Substitutions in an antibody Fv against a MoaD/ThiS family protein

The binder covered a largely hydrophobic patch of strands, the proline-rich tail beside it, and a rim of charged and polar residues on a MoaD/ThiS family protein from Candidatus Verstraetearchaeota. Every structure and binding outcome here came from computation rather than experiment.

Target: MRVKVSYLSILRDATGVKEEEIQLEEGSTVEDLIGFLIEKYGEKVRRLLTDSEIEQGIMITLDGVLLSKADMKNPISDGSEVLIGLPPFGG

Starting Fv: VH: DVKLQESGGGLVQPGGSLKLSCAASGFTVSKNIMSWVRQTPEKRLEWVAYIASGSGGTYYPDTVKGRFTISRDNAKNTLYLQMNSLKEDTAMYYCARLAFSIEIKIALDVWGAGTTVTVSS VL: DIQMTQSPSSLSASLGGKVTITCKASQDVSDEVAWYQHKPGKGPRLLIHYASNLAPGIPSRFSGSGSGRDYSFSISNLEPEDIATYYCLQLFNGATFGGGTKLEIK

Binder residues are marked HC (heavy chain) or LC (light chain) and numbered sequentially along each chain; unmarked residues are the target's. Each round altered the baseline, the best design so far, and only improvements were carried forward.

1. HC E103R reversed the charge of a CDR-H3 residue that had no stable target contact. Modelled binding held steady. The arginine found no partner either, which probably explained the indifference.

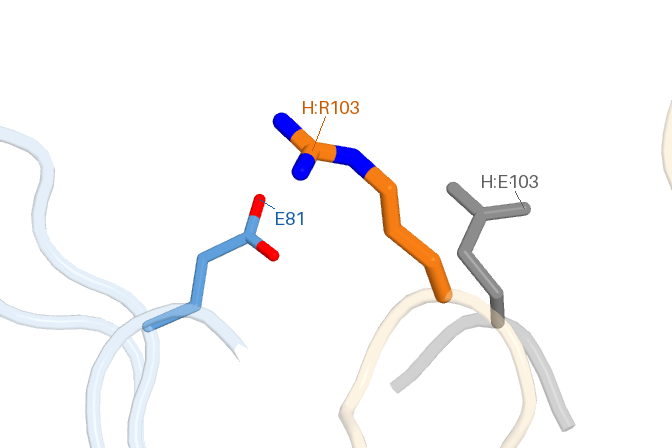
HC E103R is shown near Glu81, with the old side chain gray, the new one orange and target residues blue. Here and below, any dashes link polar atoms that lie close in one sampled model; the discussion ignores those that don't recur across predictions.

2. HC F100L+S101D changed a phenylalanine lying against Leu8, Met59, Ile60, Thr61, Leu83, Ile84 and Gly85, and a serine grazing Thr61 and Leu83. Predicted affinity weakened greatly. No reliable pose emerged. Losing the ring or placing a charge beside the hydrophobic patch could each have been responsible.

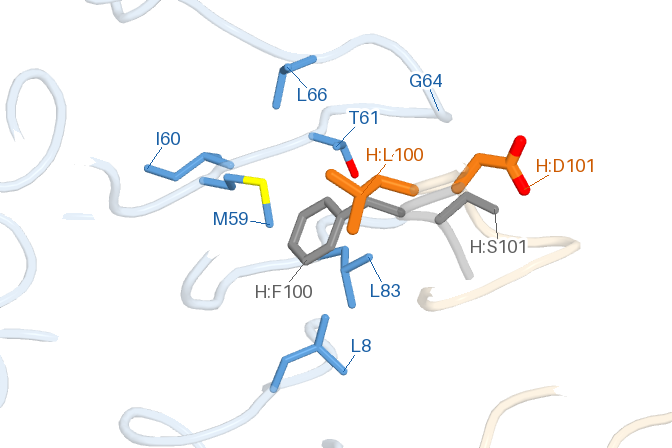
HC F100L+S101D is shown with Leu8, Met59, Thr61 and Leu83.

3. HC I102N replaced a CDR-H3 isoleucine resting against Glu81. Computed binding went up, and this became the baseline. The asparagine hydrogen-bonded to Glu81, and an amide plausibly suited that carboxylate better than a hydrocarbon did. Elsewhere, HC Gly57 and HC Tyr59 gained bonds to the backbones of Gln56 and Glu53, while LC Asp31 lost its salt bridge to Arg12.

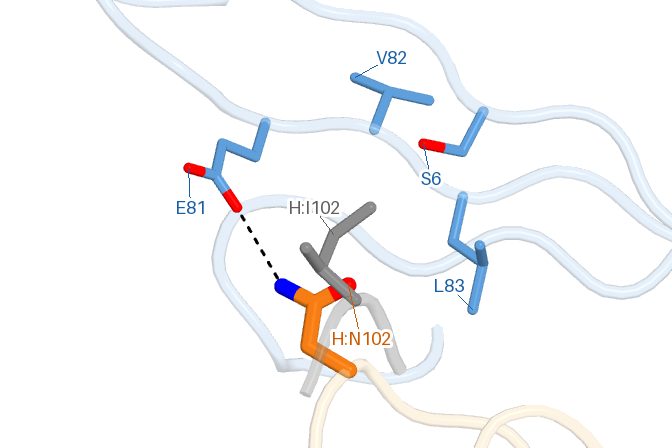
HC I102N is shown with Ser6, Glu81 and Leu83.

4. LC G94L added a side chain where CDR-L3 lightly brushed Pro88 and Phe89. Engagement was predicted to be preserved. The leucine met Phe89 and made a backbone hydrogen bond with Pro88, but the pose shifted and the bonds to Gln56 and Glu53 disappeared. Gains and losses may have cancelled.

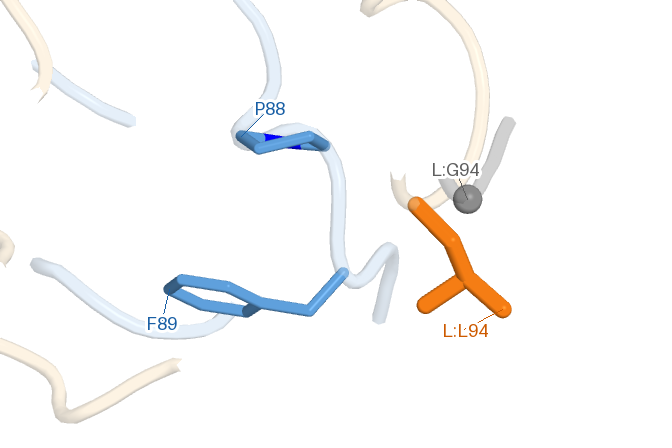
LC G94L is shown with Pro88 and Phe89, the old binder laid onto the new pose.

5. LC L91Y enlarged a CDR-L3 leucine that had no consistent contact in the baseline. Binding dropped, per the model. The tyrosine reached Pro88, while LC Tyr50 left Leu8 and HC Gly57 lost Gln56. The bulkier ring may have unsettled the surrounding fit.

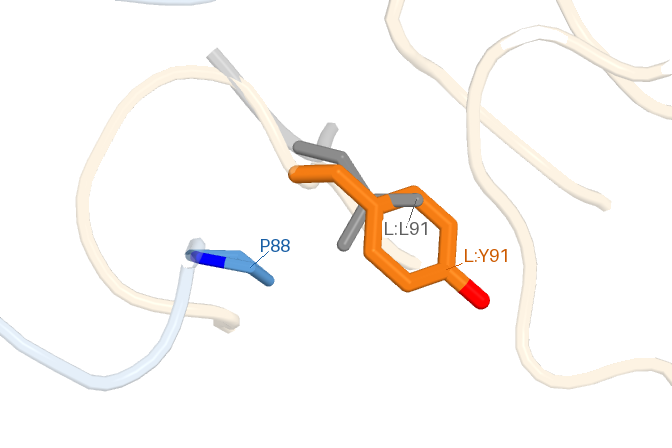
LC L91Y is shown with Pro88.

6. HC Y59R replaced a CDR-H2 tyrosine that touched Pro87 and bonded to the backbones of Glu53 and Gly57. Expected affinity was left about as it was. The arginine lay along Gln56 and Phe89, and LC Asp28 gained a salt bridge with Arg12, possibly compensating for the lost bonds.

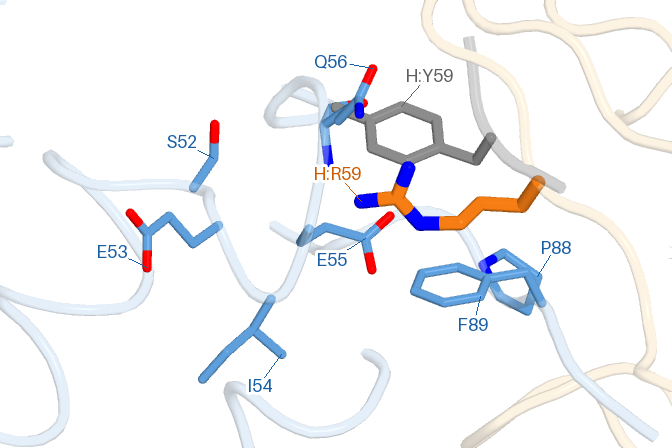
HC Y59R is shown with Glu53, Gln56 and Phe89.

7. HC F100Y added a hydroxyl to the ring seated on the hydrophobic strands. Predicted binding went down. The tyrosine bonded to the backbones of Gly85 and Leu86 but gave up Ile60, Thr61 and Ile84. Burying a hydroxyl means stripping away its water, and the new bonds apparently did not repay both that cost and the lost packing.

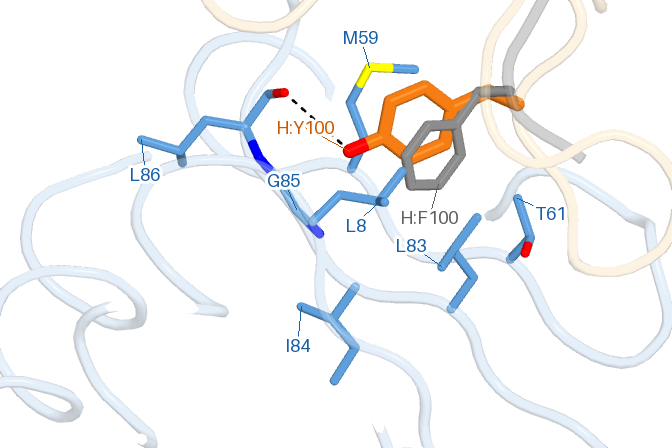
HC F100Y is shown with Leu8, Met59, Gly85 and Leu86.

8. LC F92V shrank a CDR-L3 residue that covered Ser9, Ile10 and Asp13. Modelled engagement was preserved. The valine hardly reached the target, though HC Ile106 gained contact with Leu8 and HC Phe100 a backbone bond to Thr61. The ring at this partly polar rim therefore seemed dispensable.

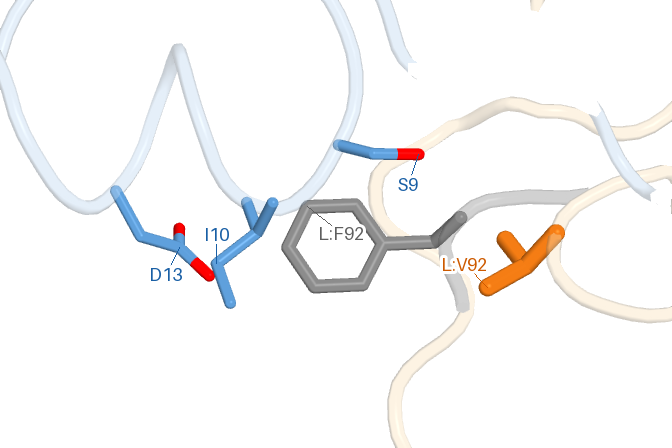
LC F92V is shown with Ser9, Ile10 and Asp13.

9. LC Y50E put an acid in place of a CDR-L2 tyrosine leaning on Leu8. Binding held steady in the model. The glutamate formed a salt bridge with Arg12, while HC Lys105 and HC Ile106 took over Leu8. This looked like an even trade.

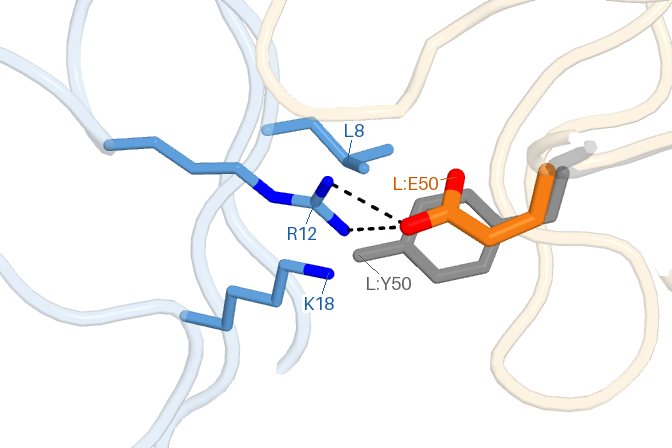
LC Y50E is shown with Leu8, Arg12 and Lys18.

10. LC E32L+F92H replaced a glutamate that touched Leu8 and bonded to the Ser9 backbone, along with the phenylalanine over Ser9, Ile10 and Asp13. Predicted affinity remained about the same. In a shifted pose, the histidine hydrogen-bonded to Ser9 and the leucine only skimmed Leu8 and Ser9. One polar contact may have offset the loss of another.

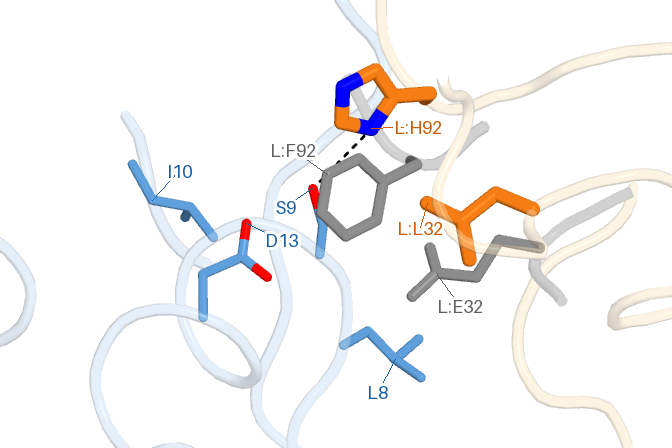
LC E32L+F92H is shown with Leu8, Ser9, Ile10 and Asp13.

11. HC N102S shortened the side chain bonded to Glu81. Computed binding went down. The serine made only a faint contact with Gly64, and the bonds to Gln56 and Glu53 were lost too. Polarity alone seemed insufficient without the length to reach Glu81.

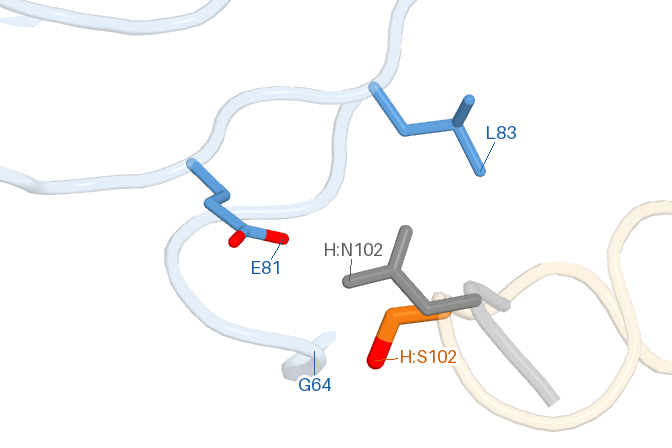
HC N102S is shown with Gly64, Glu81 and Leu83.

12. LC S30D+F92H changed a CDR-L1 serine that touched Arg12 and bonded to it through its own backbone, plus the phenylalanine over Ser9, Ile10 and Asp13. Predicted affinity improved, and both substitutions entered the baseline. The histidine touched Ser9, hydrogen-bonded to Asp13 and shared a backbone bond with Ile10. The aspartate kept the Arg12 contacts but sat near the like charge of Asp13. The histidine looked the likelier contributor, although this round could not separate them.

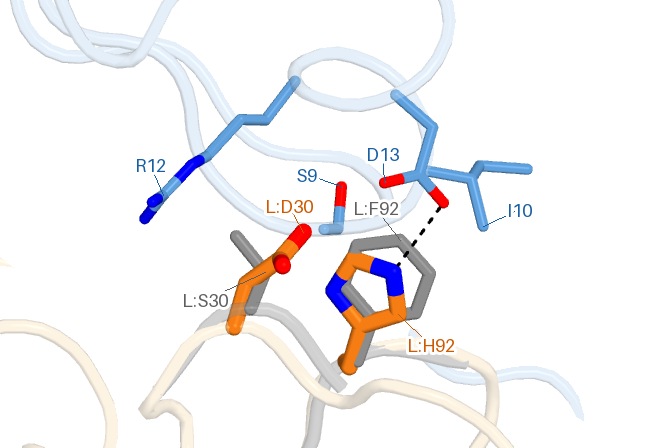
LC S30D+F92H is shown with Ser9, Ile10, Arg12 and Asp13.

13. HC N32W + LC Y50M replaced an asparagine grazing Leu66 and a tyrosine that now touched Leu8 and Lys18 and bonded to Arg12. Modelled binding dropped. The tryptophan found no lasting contact, and the methionine retained only Leu8. Losing the Arg12 and Lys18 contacts was a plausible cause, but neither substitution was tested alone.

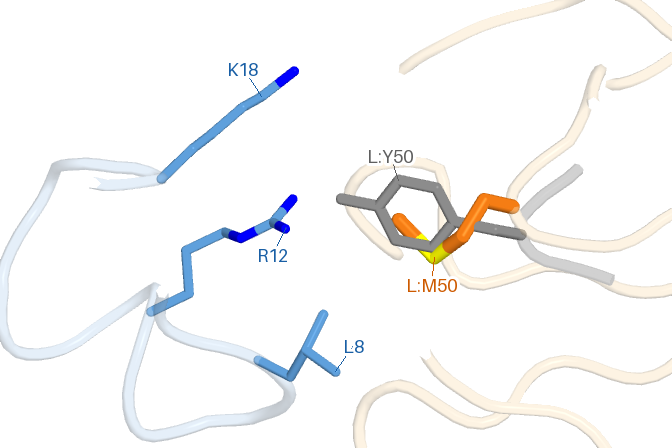
LC Y50M is shown with Leu8, Arg12 and Lys18.

14. HC S53G removed a CDR-H2 hydroxyl bonded to the Leu67 backbone. Expected affinity weakened sharply. The glycine merely brushed Leu66, the pose moved, and neighbouring residues lost their Pro87 contact and their bonds to Gln56 and Glu53. The serine probably anchored this loop, which glycine would also make more flexible.

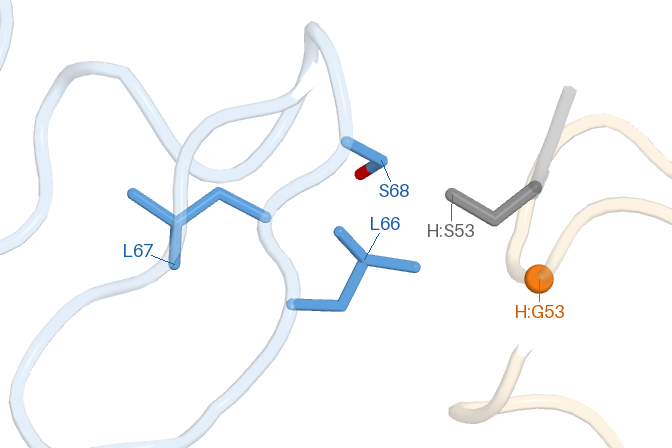
HC S53G is shown with Leu66, Leu67 and Ser68.

15. HC F100Y+S101Q altered the phenylalanine on the hydrophobic strands and the serine at the edge of Thr61 and Leu83. Predicted binding went down steeply. The tyrosine bonded to the backbones of Ile84 and Gly85 but covered less of the patch, while the glutamine stayed marginal. Round 7 suggested that the tyrosine was partly responsible; the contacts did not reveal the glutamine's share.

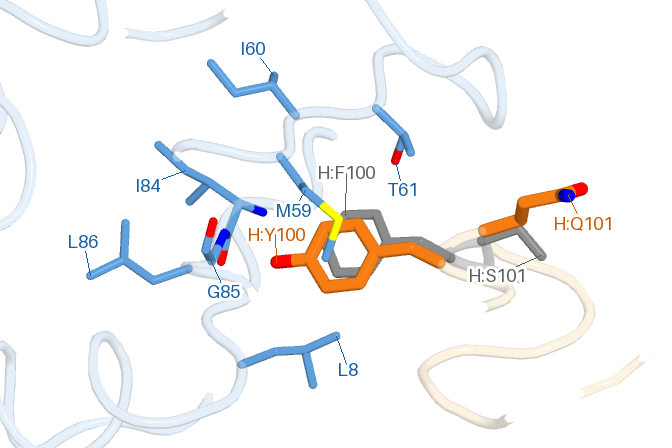
HC F100Y+S101Q is shown with Leu8, Met59, Thr61, Ile84 and Gly85.

16. LC D30S restored serine in place of the aspartate that contacted Arg12 close to Asp13. Engagement was predicted to be enhanced, and this became the baseline. The serine kept both Arg12 interactions, presumably without the repulsion from Asp13. The design now differed from that of round 3 only by LC F92H, which isolated the histidine as beneficial.

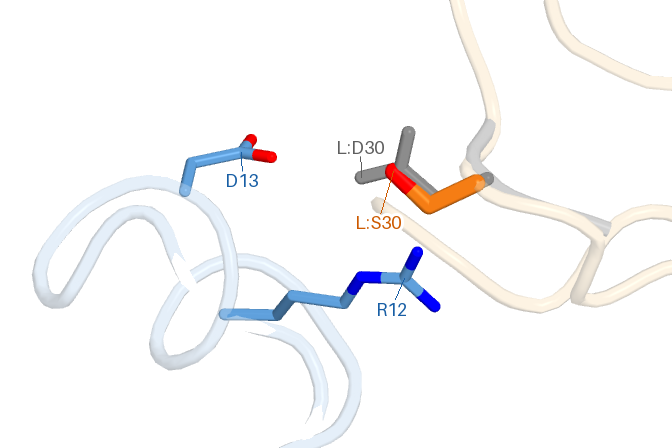
LC D30S is shown with Arg12 and Asp13.

The best design came from round 16 and carried HC I102N + LC F92H. It was predicted to bind far better than the start, with a confidently modelled interface.

Final Fv: VH: DVKLQESGGGLVQPGGSLKLSCAASGFTVSKNIMSWVRQTPEKRLEWVAYIASGSGGTYYPDTVKGRFTISRDNAKNTLYLQMNSLKEDTAMYYCARLAFSNEIKIALDVWGAGTTVTVSS VL: DIQMTQSPSSLSASLGGKVTITCKASQDVSDEVAWYQHKPGKGPRLLIHYASNLAPGIPSRFSGSGSGRDYSFSISNLEPEDIATYYCLQLHNGATFGGGTKLEIK

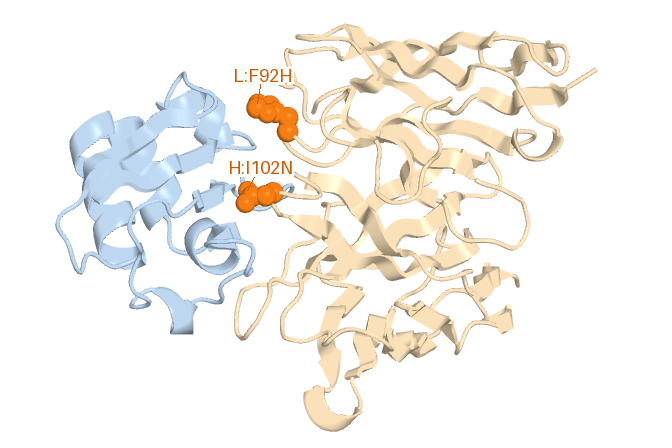
The final complex is shown with the target pale blue, the binder pale orange and the side chains of HC I102N + LC F92H as orange spheres.

The predictions favored a hydrophobic centre ringed by well-placed hydrogen bonds. At the centre, HC position 100 did best with phenylalanine against Leu8, Met59 and Leu83, with HC Ile33 nearby on Met59 and Leu66. HC Tyr50 and its neighbours held the tail from Pro87 to Phe89. Around the rim, the preferred side chains were polar: HC Ser53 for the Leu67 backbone, HC Asn102 for Glu81, LC His92 for Asp13, and an uncharged LC Ser30 beside Arg12. LC position 50 accepted tyrosine or glutamate, both able to bond to Arg12.

The predictions disfavored a hydroxyl on the central ring, an acid at LC position 30, a bulky tyrosine at LC position 91, and shortening the side chains at HC positions 53 and 102. A new contact often came at the expense of others, so each substitution had to be judged across the whole interface.